The target is a DUF3783 domain-containing protein from Lachnospiraceae.

Target sequence: MIKTNGEQVLLYGMKDLEKERRLKGILIRMGVRIKNVSFTQCGEKVGYLAGIKGFEPNVSMEEKEPVQEEMMILKGFSNMRLDLLLKEMKKNNARVDLKAIITENNQHWNLWELSEELRKEHEAMKQS

Starting nanobody, numbered sequentially along the chain rather than by an antibody scheme: QVQLQESGGGLVAAGGSLRLSCAASGNISSLLTRGWYRQAPGKERELVASILLFSLTNYADSVKGRFTISRDNAKNTVYLAMASLKPEDTAVYYCAARDTSGNIALVLRESSVDYWGQGTQVTVSS

Predicted structure:
């Protein structure tokens, strides 16, 4: 399958190597670019990590624990392509709880801020 | 700017059916999760149903098996089909959408809702 321009997934903190292989297999078959994000990059803005023009690296050093959860951050997907990805992930047992598309607002957040917001909604789901 | 417009509310006898619609206009590309909340007199607003993209759905226990949420992306409209209505379903129903966080999650937490409709009254007579 020929990779398409514009679709990208940032992968952070994957904990299960076999699940990660299954997930990357899905992304490769769909022609989606993969960028691995290091636990040392939690202070970087989503927009910077995704290569969006106008974002600069954060030069501050923060003494804060890296985000402990695995995350996926998605750029450039249409709704139909996103729906396909989610179905393939379920079919292949490649669940990642914290997932977001990049928005006008969240591109300005770092991973600590993004994960905090995503976690709130995930926790509400677990309690229901 | 996104606007959400509900329609389809009204008065219906217990056991009856009703279909609510929520049309979205504006910059809607980031509205992945849409849903319905309701608020009965003197009660807290509660999530009734949500839909992620086209087909992944979630329902409050009190409406499972009776209500169906669906989405028509060509018309940018979300529907709530309500069957076997009970007097306790009487409430103002609000459509809702998340945008700011970009969260790809089925459950639509009230604090994460960025856009609300004006509300439509559903009254179920006994």
């Amino acid at each position: 399958m020929i990779k398409t321009n514009g679709e990208q997934v940032l992968l952070y903190g994957m904990k299960d190597l076999e699940k990660e292989r299954r997930l990357k297999g899905i992304l490769i078959r769909m022609g989606v670019r993969i960028k691995n994000v290091s636990f040392t990059q939690c202070g970087e803005k989503v927009g910077y990590l995704a290569g969006i023009k106008g974002f600069e690296p954060n030069v501050s050093m923060e003494e804060k624990e890296p985000v402990q959860e695995e995350m996926m951050i998605l750029k450039g997907f249409s709704n139909m392509r996103l729906d396909l990805l989610l179905k393939e992930m379920k079919k292949n047992n490649a669940r990642v709880d914290l997932k977001a598309i990049i928005t006008e607002n969240n591109q300005h957040w770092n991973l600590w801020e993004l994960s905090e917001e995503l976690r709130k909604e995930h926790e509400a789901m677990k309690q229901s | 700017q996104v606007q959400l417009q509900e329609s389809g509310g009204g008065l219906v006898a217990a056991g009856g059916s009703l279909r609510l619609s929520c049309a979205a206009s504006g910059n809607i590309s980031s509205l992945l999760t849409r849903g319905w909340y309701r608020q009965a007199p003197g009660k807290e607003r509660e999530l009734v149903a949500s839909i992620l993209l086209f087909s992944l759905t979630n329902y409050a226990d009190s409406v499972k098996g009776r209500f169906t949420i669906s989405r028509d992306n060509a018309k940018n409209t979300v529907y709530l089909a309500m069957a076997s209505l009970k007097p306790e379903d009487t409430a103002v129903y609000y459509c809702a959408a998340r945008d700011t966080s970009g969260n790809i999650a089925l459950v639509l937490r009230e604090s994460s809702v960025d856009y609300w409709g004006q509300g439509t009254q559903v009254t179920v007579s006994s």

All the structures here, and every verdict on whether a change strengthens, weakens or maintains binding, come from computation rather than measurement.

The first mutant puts leucine in place of Ile104, in the nanobody's CDR3, and the change is predicted to hurt binding. Ile104 nestles among the target's Leu74, Leu82, Leu86, Lys99, Ala100 and Ile101, while its backbone hydrogen bonds to that of Lys99. Leucine keeps the hydrogen bond and the contacts with the target's strands, but no longer reaches Leu82 or Leu86 on the helix. The binder's Thr100 also slips off the target's Trp109, and new CDR2 contacts with the target's Asp83 and Leu86 do not make up the difference. Leucine and isoleucine are the same size but branch at different carbons, so this hydrophobic site appears to be sensitive to shape. The starting design remains the current lead.

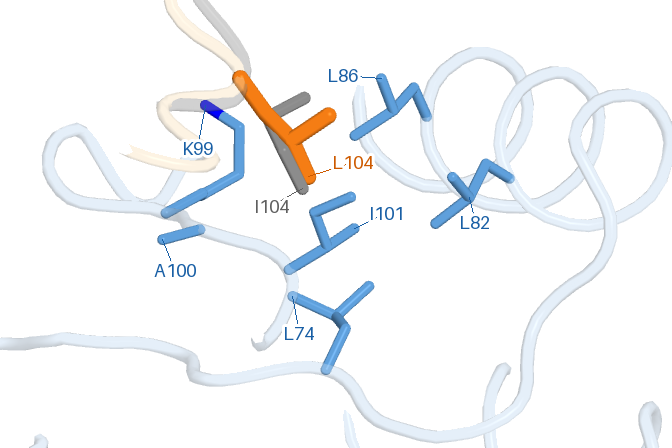
Leucine in place of Ile104 among the target's Leu74, Leu82, Leu86 and Ile101, with the old side chain in gray, the new one in orange and target residues in blue. These views use one predicted model apiece and draw its polar contacts as dashes; the text follows the consensus of the predictions, so the two can differ.

Next come isoleucine in place of Leu53 in CDR2, alanine in place of Asp99 and proline in place of Ser112, both in CDR3. Here the substitutions sharply lower predicted binding, and the mutant cannot be placed reliably on the target. In the current lead, Leu53 lies against the target's Asn79, Leu82 and Asp83, Asp99 only grazes the target's Thr103, and Ser112 hydrogen bonds to the target's Glu121. Proline has no hydroxyl for that bond and restricts the backbone, which could contribute, but the effects of the three changes cannot be separated.

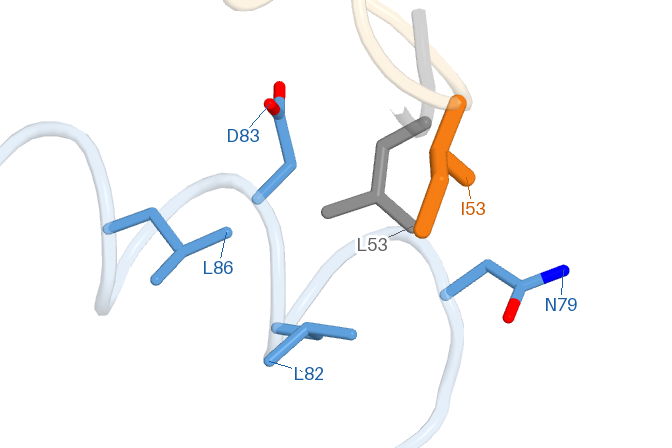
Isoleucine in place of Leu53, with the target's Asn79, Leu82, Asp83 and Leu86.

With asparagine in place of Leu53, tyrosine in place of Arg98 and serine in place of Thr100, predicted binding is far worse than that of the current lead. Asn53 hydrogen bonds to the backbone of the target's Asn79 but gives up Leu82 and Asp83. Tyr98 finds no lasting partner, whereas arginine forms a salt bridge with the target's Glu121. Ser100 loses threonine's backbone hydrogen bond to the target's Thr103 and just brushes Asn105 and Trp109, which threonine rests against. Each position gives something up, so the damage may well be shared.

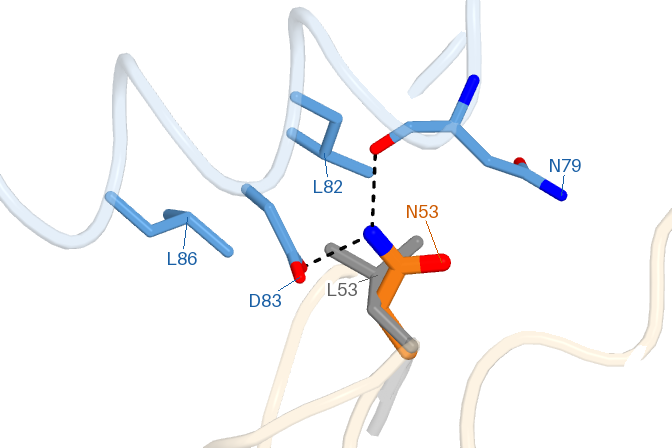
Asparagine in place of Leu53, with the target's Asn79, Leu82, Asp83 and Leu86.

With valine in place of Gly102 in CDR3, the nanobody likely ranks far below the current lead as a binder, and no dependable model of the complex emerges. Gly102 makes a backbone-to-backbone hydrogen bond with Ile101, on a strand of the target. Glycine allows a close approach and backbone angles that are difficult for other residues. A branched valine probably either crowds the target or bends the loop out of the shape this pairing needs.

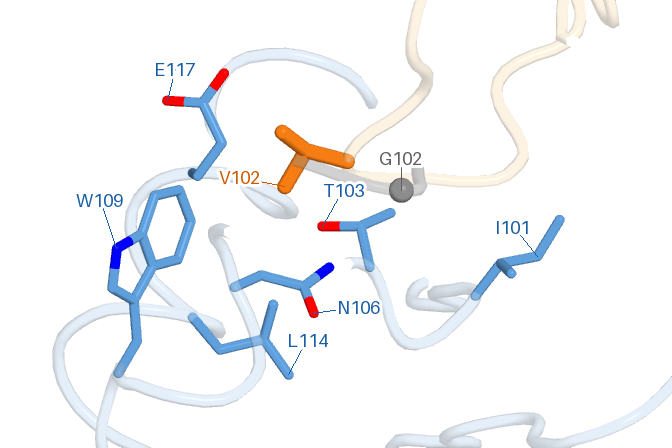
Valine in place of Gly102, with target residues including Ile101, Thr103, Trp109 and Leu114.

Our calculations indicate that histidine in place of Ser112 disfavors complex formation. Serine both touches the target's Glu121 and hydrogen bonds to it, while histidine keeps the contact without the bond. Histidine can donate hydrogen bonds too, but its bulkier ring presumably cannot line up with the carboxylate as the small hydroxyl does. Ser112 stays.

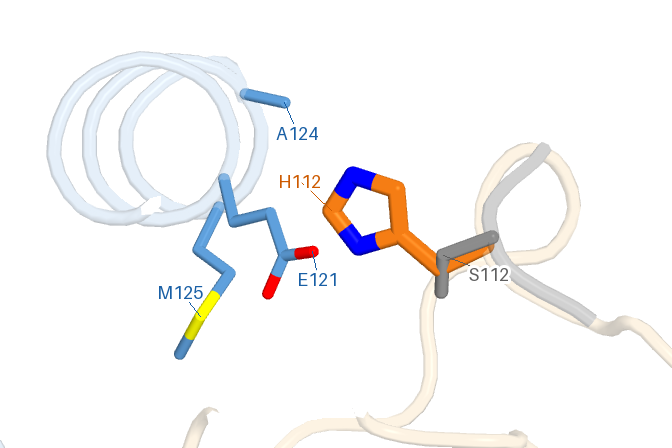
Histidine in place of Ser112 near the target's Glu121, Ala124 and Met125, with the old binder superimposed on the new pose.

Glycine in place of Ser30, in CDR1, is predicted to help binding. Serine sits at the edge of the interface, skimming the target's Ile101 and Thr103, and glycine retains only a faint contact with Ile101. The contacts do not explain the gain, though a more flexible CDR1 might settle more comfortably beside the target. This mutant becomes the current lead, and Gly30 is carried forward.

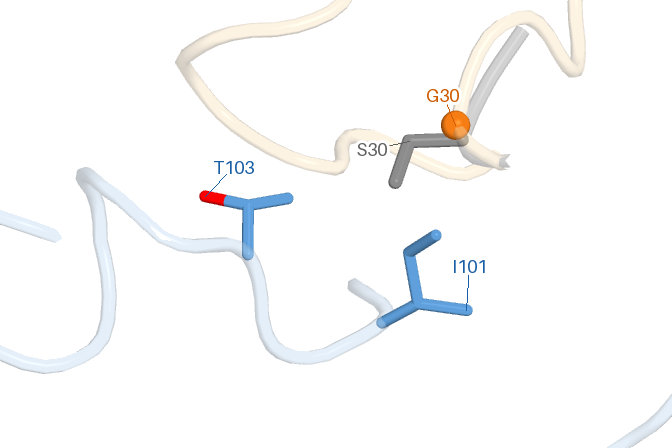
Glycine in place of Ser30, with the target's Ile101 and Thr103.

Back in CDR3, aspartate in place of Ser101 lowers predicted binding. Ser101 leans on the target's Trp109 and hydrogen bonds through its backbone to the target's Asn106. Aspartate keeps that bond and adds others to the target's Thr103 and Asn105, but leaves Trp109. Its neighbor in the binder, Thr100, loses its hold on those same residues, Thr103 and Asn105, and the binder's Leu32 parts from the target's Leu82. CDR2 gains contacts with the target's Asp83 and Leu86. The new hydrogen bonds seem to come at the expense of existing interactions, and the substitution is dropped.

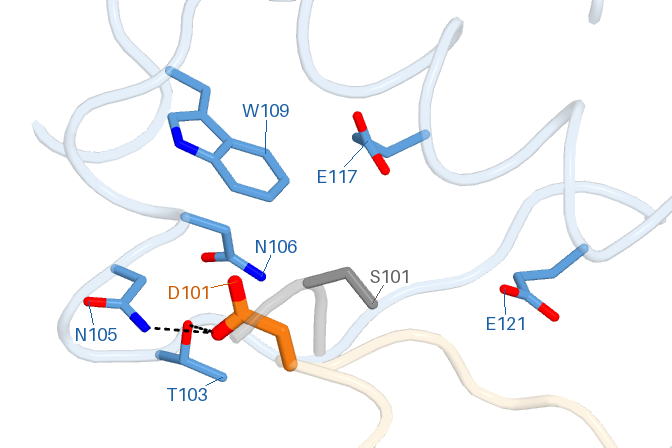
Aspartate in place of Ser101, with target residues including Thr103, Asn105, Asn106 and Trp109.

After arginine goes in place of Thr100, modelled binding is much weaker than that of the current lead. Threonine hydrogen bonds through its backbone to the target's Thr103 and sits against Asn105 and Trp109. Arginine abandons these for another part of the target, touching Ile101 and hydrogen bonding to Asn79 and the backbone of Phe77. The binder's Leu56 picks up the target's Leu86, but Ser101 loses its bond to the target's Asn106, Leu32 leaves the target's Leu82, and Arg98 fits less closely against the target's Glu121. The long, charged side chain appears to pull the loop away from its usual seat.

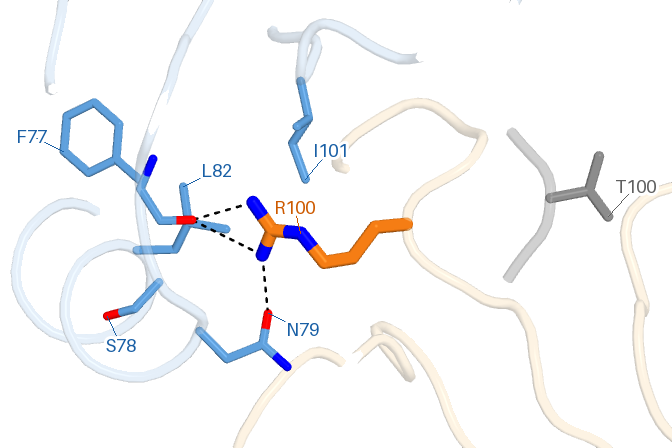
Arginine in place of Thr100 near the target's Phe77, Asn79 and Ile101, with the old binder superimposed on the new pose.

With tryptophan in place of Leu32, serine in place of Arg98 and threonine in place of Ile104, the mutant is expected to rank well below the current lead as a binder. Its position on the target is too uncertain to read contacts from. Leu32, in CDR1, normally touches the target's Leu82 and Ile101, where tryptophan may be too large. Serine cannot reproduce Arg98's salt bridge to the target's Glu121, and threonine would bring a hydroxyl into Ile104's hydrophobic site. Any or all of these could be responsible.

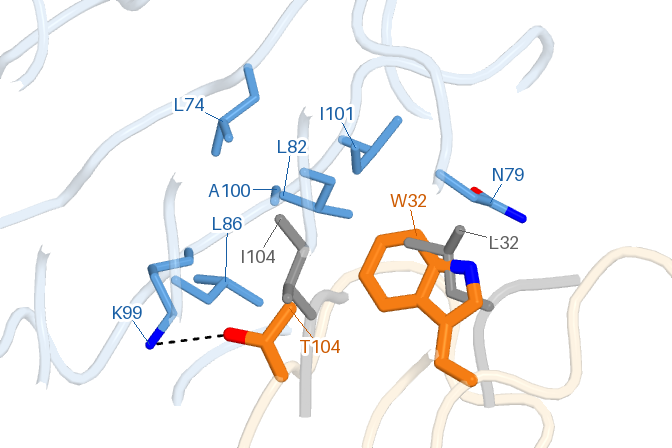
Threonine in place of Ile104 and tryptophan in place of Leu32, with target residues including Leu74, Leu82, Leu86 and Ile101.

The calculations suggest that asparagine in place of Ser101 works against complex formation. Asparagine preserves the backbone bond to the target's Asn106 and the contact with Trp109, and adds a hydrogen bond to Asn105. Yet the surroundings shift just as they do with aspartate: the binder's Thr100 lets go of the target's Thr103 and Asn105, Leu32 leaves the target's Leu82, and CDR2 gains contacts with the target's Asp83 and Leu86. Since a neutral residue repeats the pattern, neither negative charge nor the loss of Trp109 is a sufficient explanation. More likely, both side chains are large enough to displace Thr100.

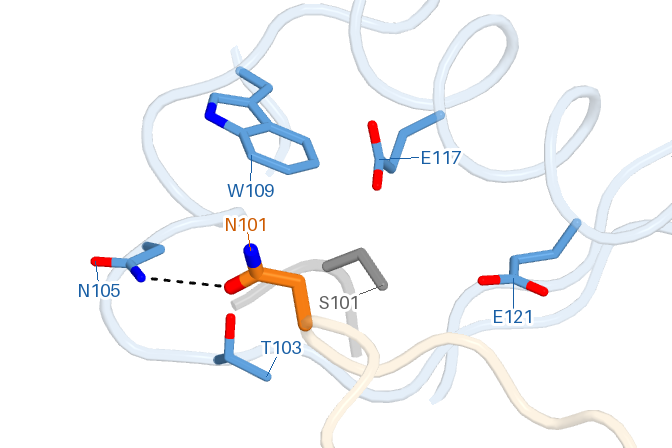
Asparagine in place of Ser101, with target residues including Thr103, Asn105 and Trp109.

Leucine in place of Thr100 is predicted to be roughly neutral for binding. It loses the contact with the target's Trp109 but keeps the one with Asn105, along with the backbone hydrogen bond to Thr103. Set beside the arginine result, this suggests that holding the backbone in place matters more here than threonine's hydroxyl does. With no clear gain, the current lead keeps Thr100.

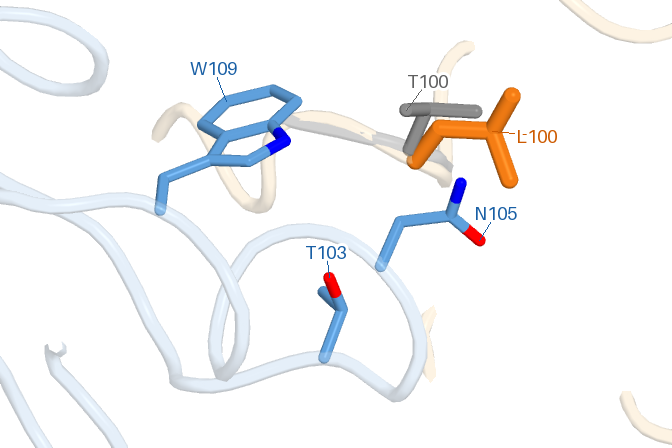
Leucine in place of Thr100, with the target's Thr103, Asn105 and Trp109.

In CDR2, arginine in place of Leu53 greatly reduces predicted binding. Locally it looks attractive: arginine still touches the target's Asn79, Leu82 and Asp83, and adds hydrogen bonds to Asn79 and a salt bridge to Asp83. However, the binder's Phe54 comes away from the target's Asn79 and Met80, and Ile104 loses the target's Leu82. One plausible reading is that leucine's shape fits this stretch of helix, while a long, charged group is costly to strip of water and disturbs its neighbors.

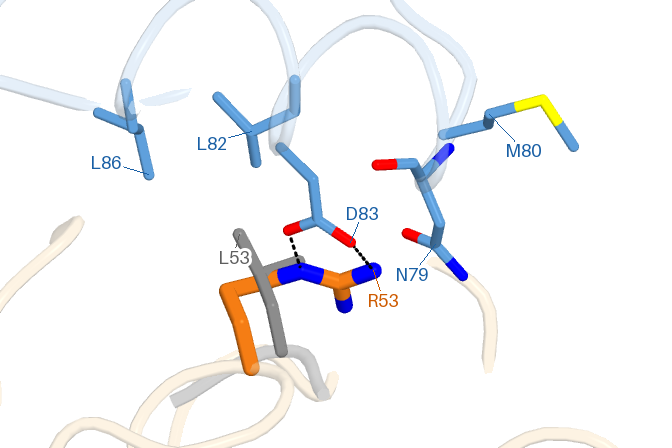
Arginine in place of Leu53, with the target's Asn79, Met80, Leu82, Asp83 and Leu86.

With leucine in place of Ser29, phenylalanine in place of Leu32 and glycine in place of Phe54, computed binding falls far short of the current lead's, and the nanobody settles into no trustworthy orientation. Ser29 has only a glancing contact with the target's Asn79, Leu32 meets the target's Leu82 and Ile101, and Phe54 covers the target's Asn79, Met80 and Asp83. The mutant adds bulk to CDR1 while removing a CDR2 side chain altogether. It is the second poor prediction with an aromatic residue at position 32, but neither mutant tests that substitution alone.

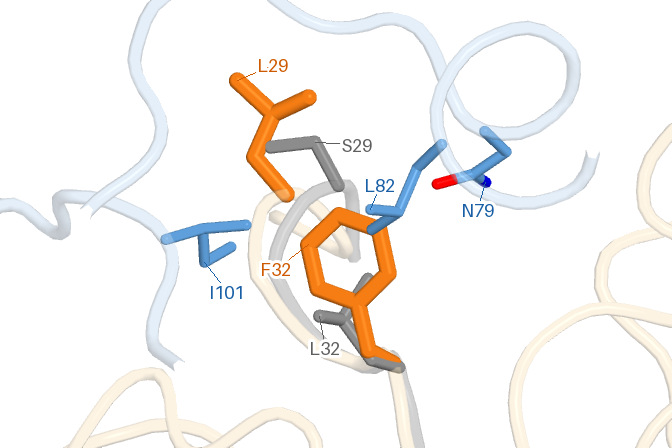
Phenylalanine in place of Leu32 and leucine in place of Ser29, with the target's Asn79, Leu82 and Ile101.

With arginine in place of Phe54, serine in place of Ala105 and alanine in place of Val107, the nanobody likely ranks above the current lead as a binder. Arg54 trades phenylalanine's contacts along the helix for a salt bridge with the target's Asp83. In CDR3, position 105 has no persistent target contact before or after, while Ala107 keeps valine's contact with the target's Met125 and also meets Glu121, perhaps because a smaller residue lets the loop lie closer. Ile104 loses the target's Leu82, so that contact seems dispensable on its own. Unlike Arg53, Arg54 reaches Asp83 with Leu53 still in place, though no single substitution can be credited with the gain. All three are carried forward in the new current lead.

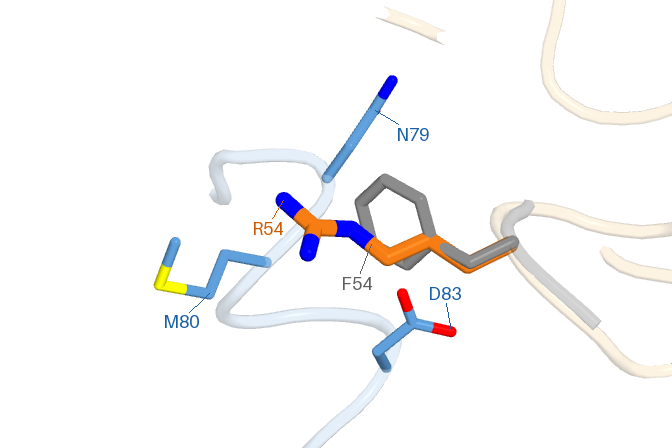
Arginine in place of Phe54, with the target's Asn79, Met80 and Asp83.

Our calculations indicate that histidine in place of Asn103, together with phenylalanine in place of both Arg109 and Ser112, strongly disfavors complex formation, leaving the binding arrangement unresolved. In the current lead, these CDR3 residues all face one target helix. Asn103 touches Leu118, and Ser112 hydrogen bonds to Glu121. Arg109 forms a salt bridge with Glu117, lies along Lys120, Glu121 and Ala124, and makes a backbone hydrogen bond to Glu121. Phenylalanine offers those glutamates neither a positive charge nor a side-chain hydrogen bond, which is a likely cost, although His103 may contribute too.

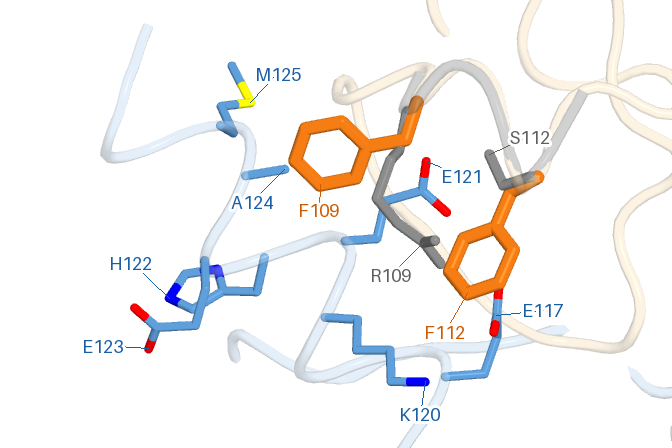
Phenylalanine in place of Arg109 and Ser112 near the target's Glu117, Lys120, Glu121 and Ala124, with the mutant superimposed on the earlier design's pose.

The best design overall therefore carries Gly30, Arg54, Ser105 and Ala107. It is predicted to bind better than the starting nanobody, and its interface is modelled with confidence.

Final sequence: QVQLQESGGGLVAAGGSLRLSCAASGNISGLLTRGWYRQAPGKERELVASILLRSLTNYADSVKGRFTISRDNAKNTVYLAMASLKPEDTAVYYCAARDTSGNISLALRESSVDYWGQGTQVTVSS

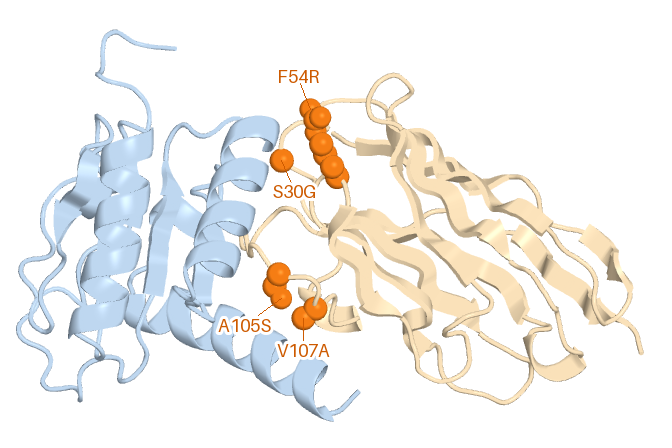
The whole final complex, with the target in pale blue, the binder in pale orange and the side chains that differ from the start as orange spheres.

For this target, the predictions favor a CDR3 that pairs its backbone with the target's strand at Lys99 and Ile101, using glycine at binder position 102 and isoleucine at 104 to fill the hydrophobic site beside the target's Leu74 and Leu86. Just before these, a small serine at 101 and threonine or leucine at 100 preserve the backbone bonds to the target's Asn106 and Thr103. Leucines at binder positions 32 and 53 cover the target's Leu82, although the evidence for Leu32 comes only from combined substitutions.

Around that core, the favored design answers the target's acidic residues with Arg54 for Asp83, Arg109 for Glu117, and Arg98 and Ser112 for Glu121, with these arginines never tested one at a time. Its Asn58, Leu106 and Ala107 gather around the target's Met125, and glycine is preferred to serine at binder position 30. The predictions argue against enlarging binder positions 101, 102 or 112, changing the branching at 104, or putting arginine at 53 or 100. In these models, an extra hydrogen bond or salt bridge does not pay when it dislodges the residues that seat the loops.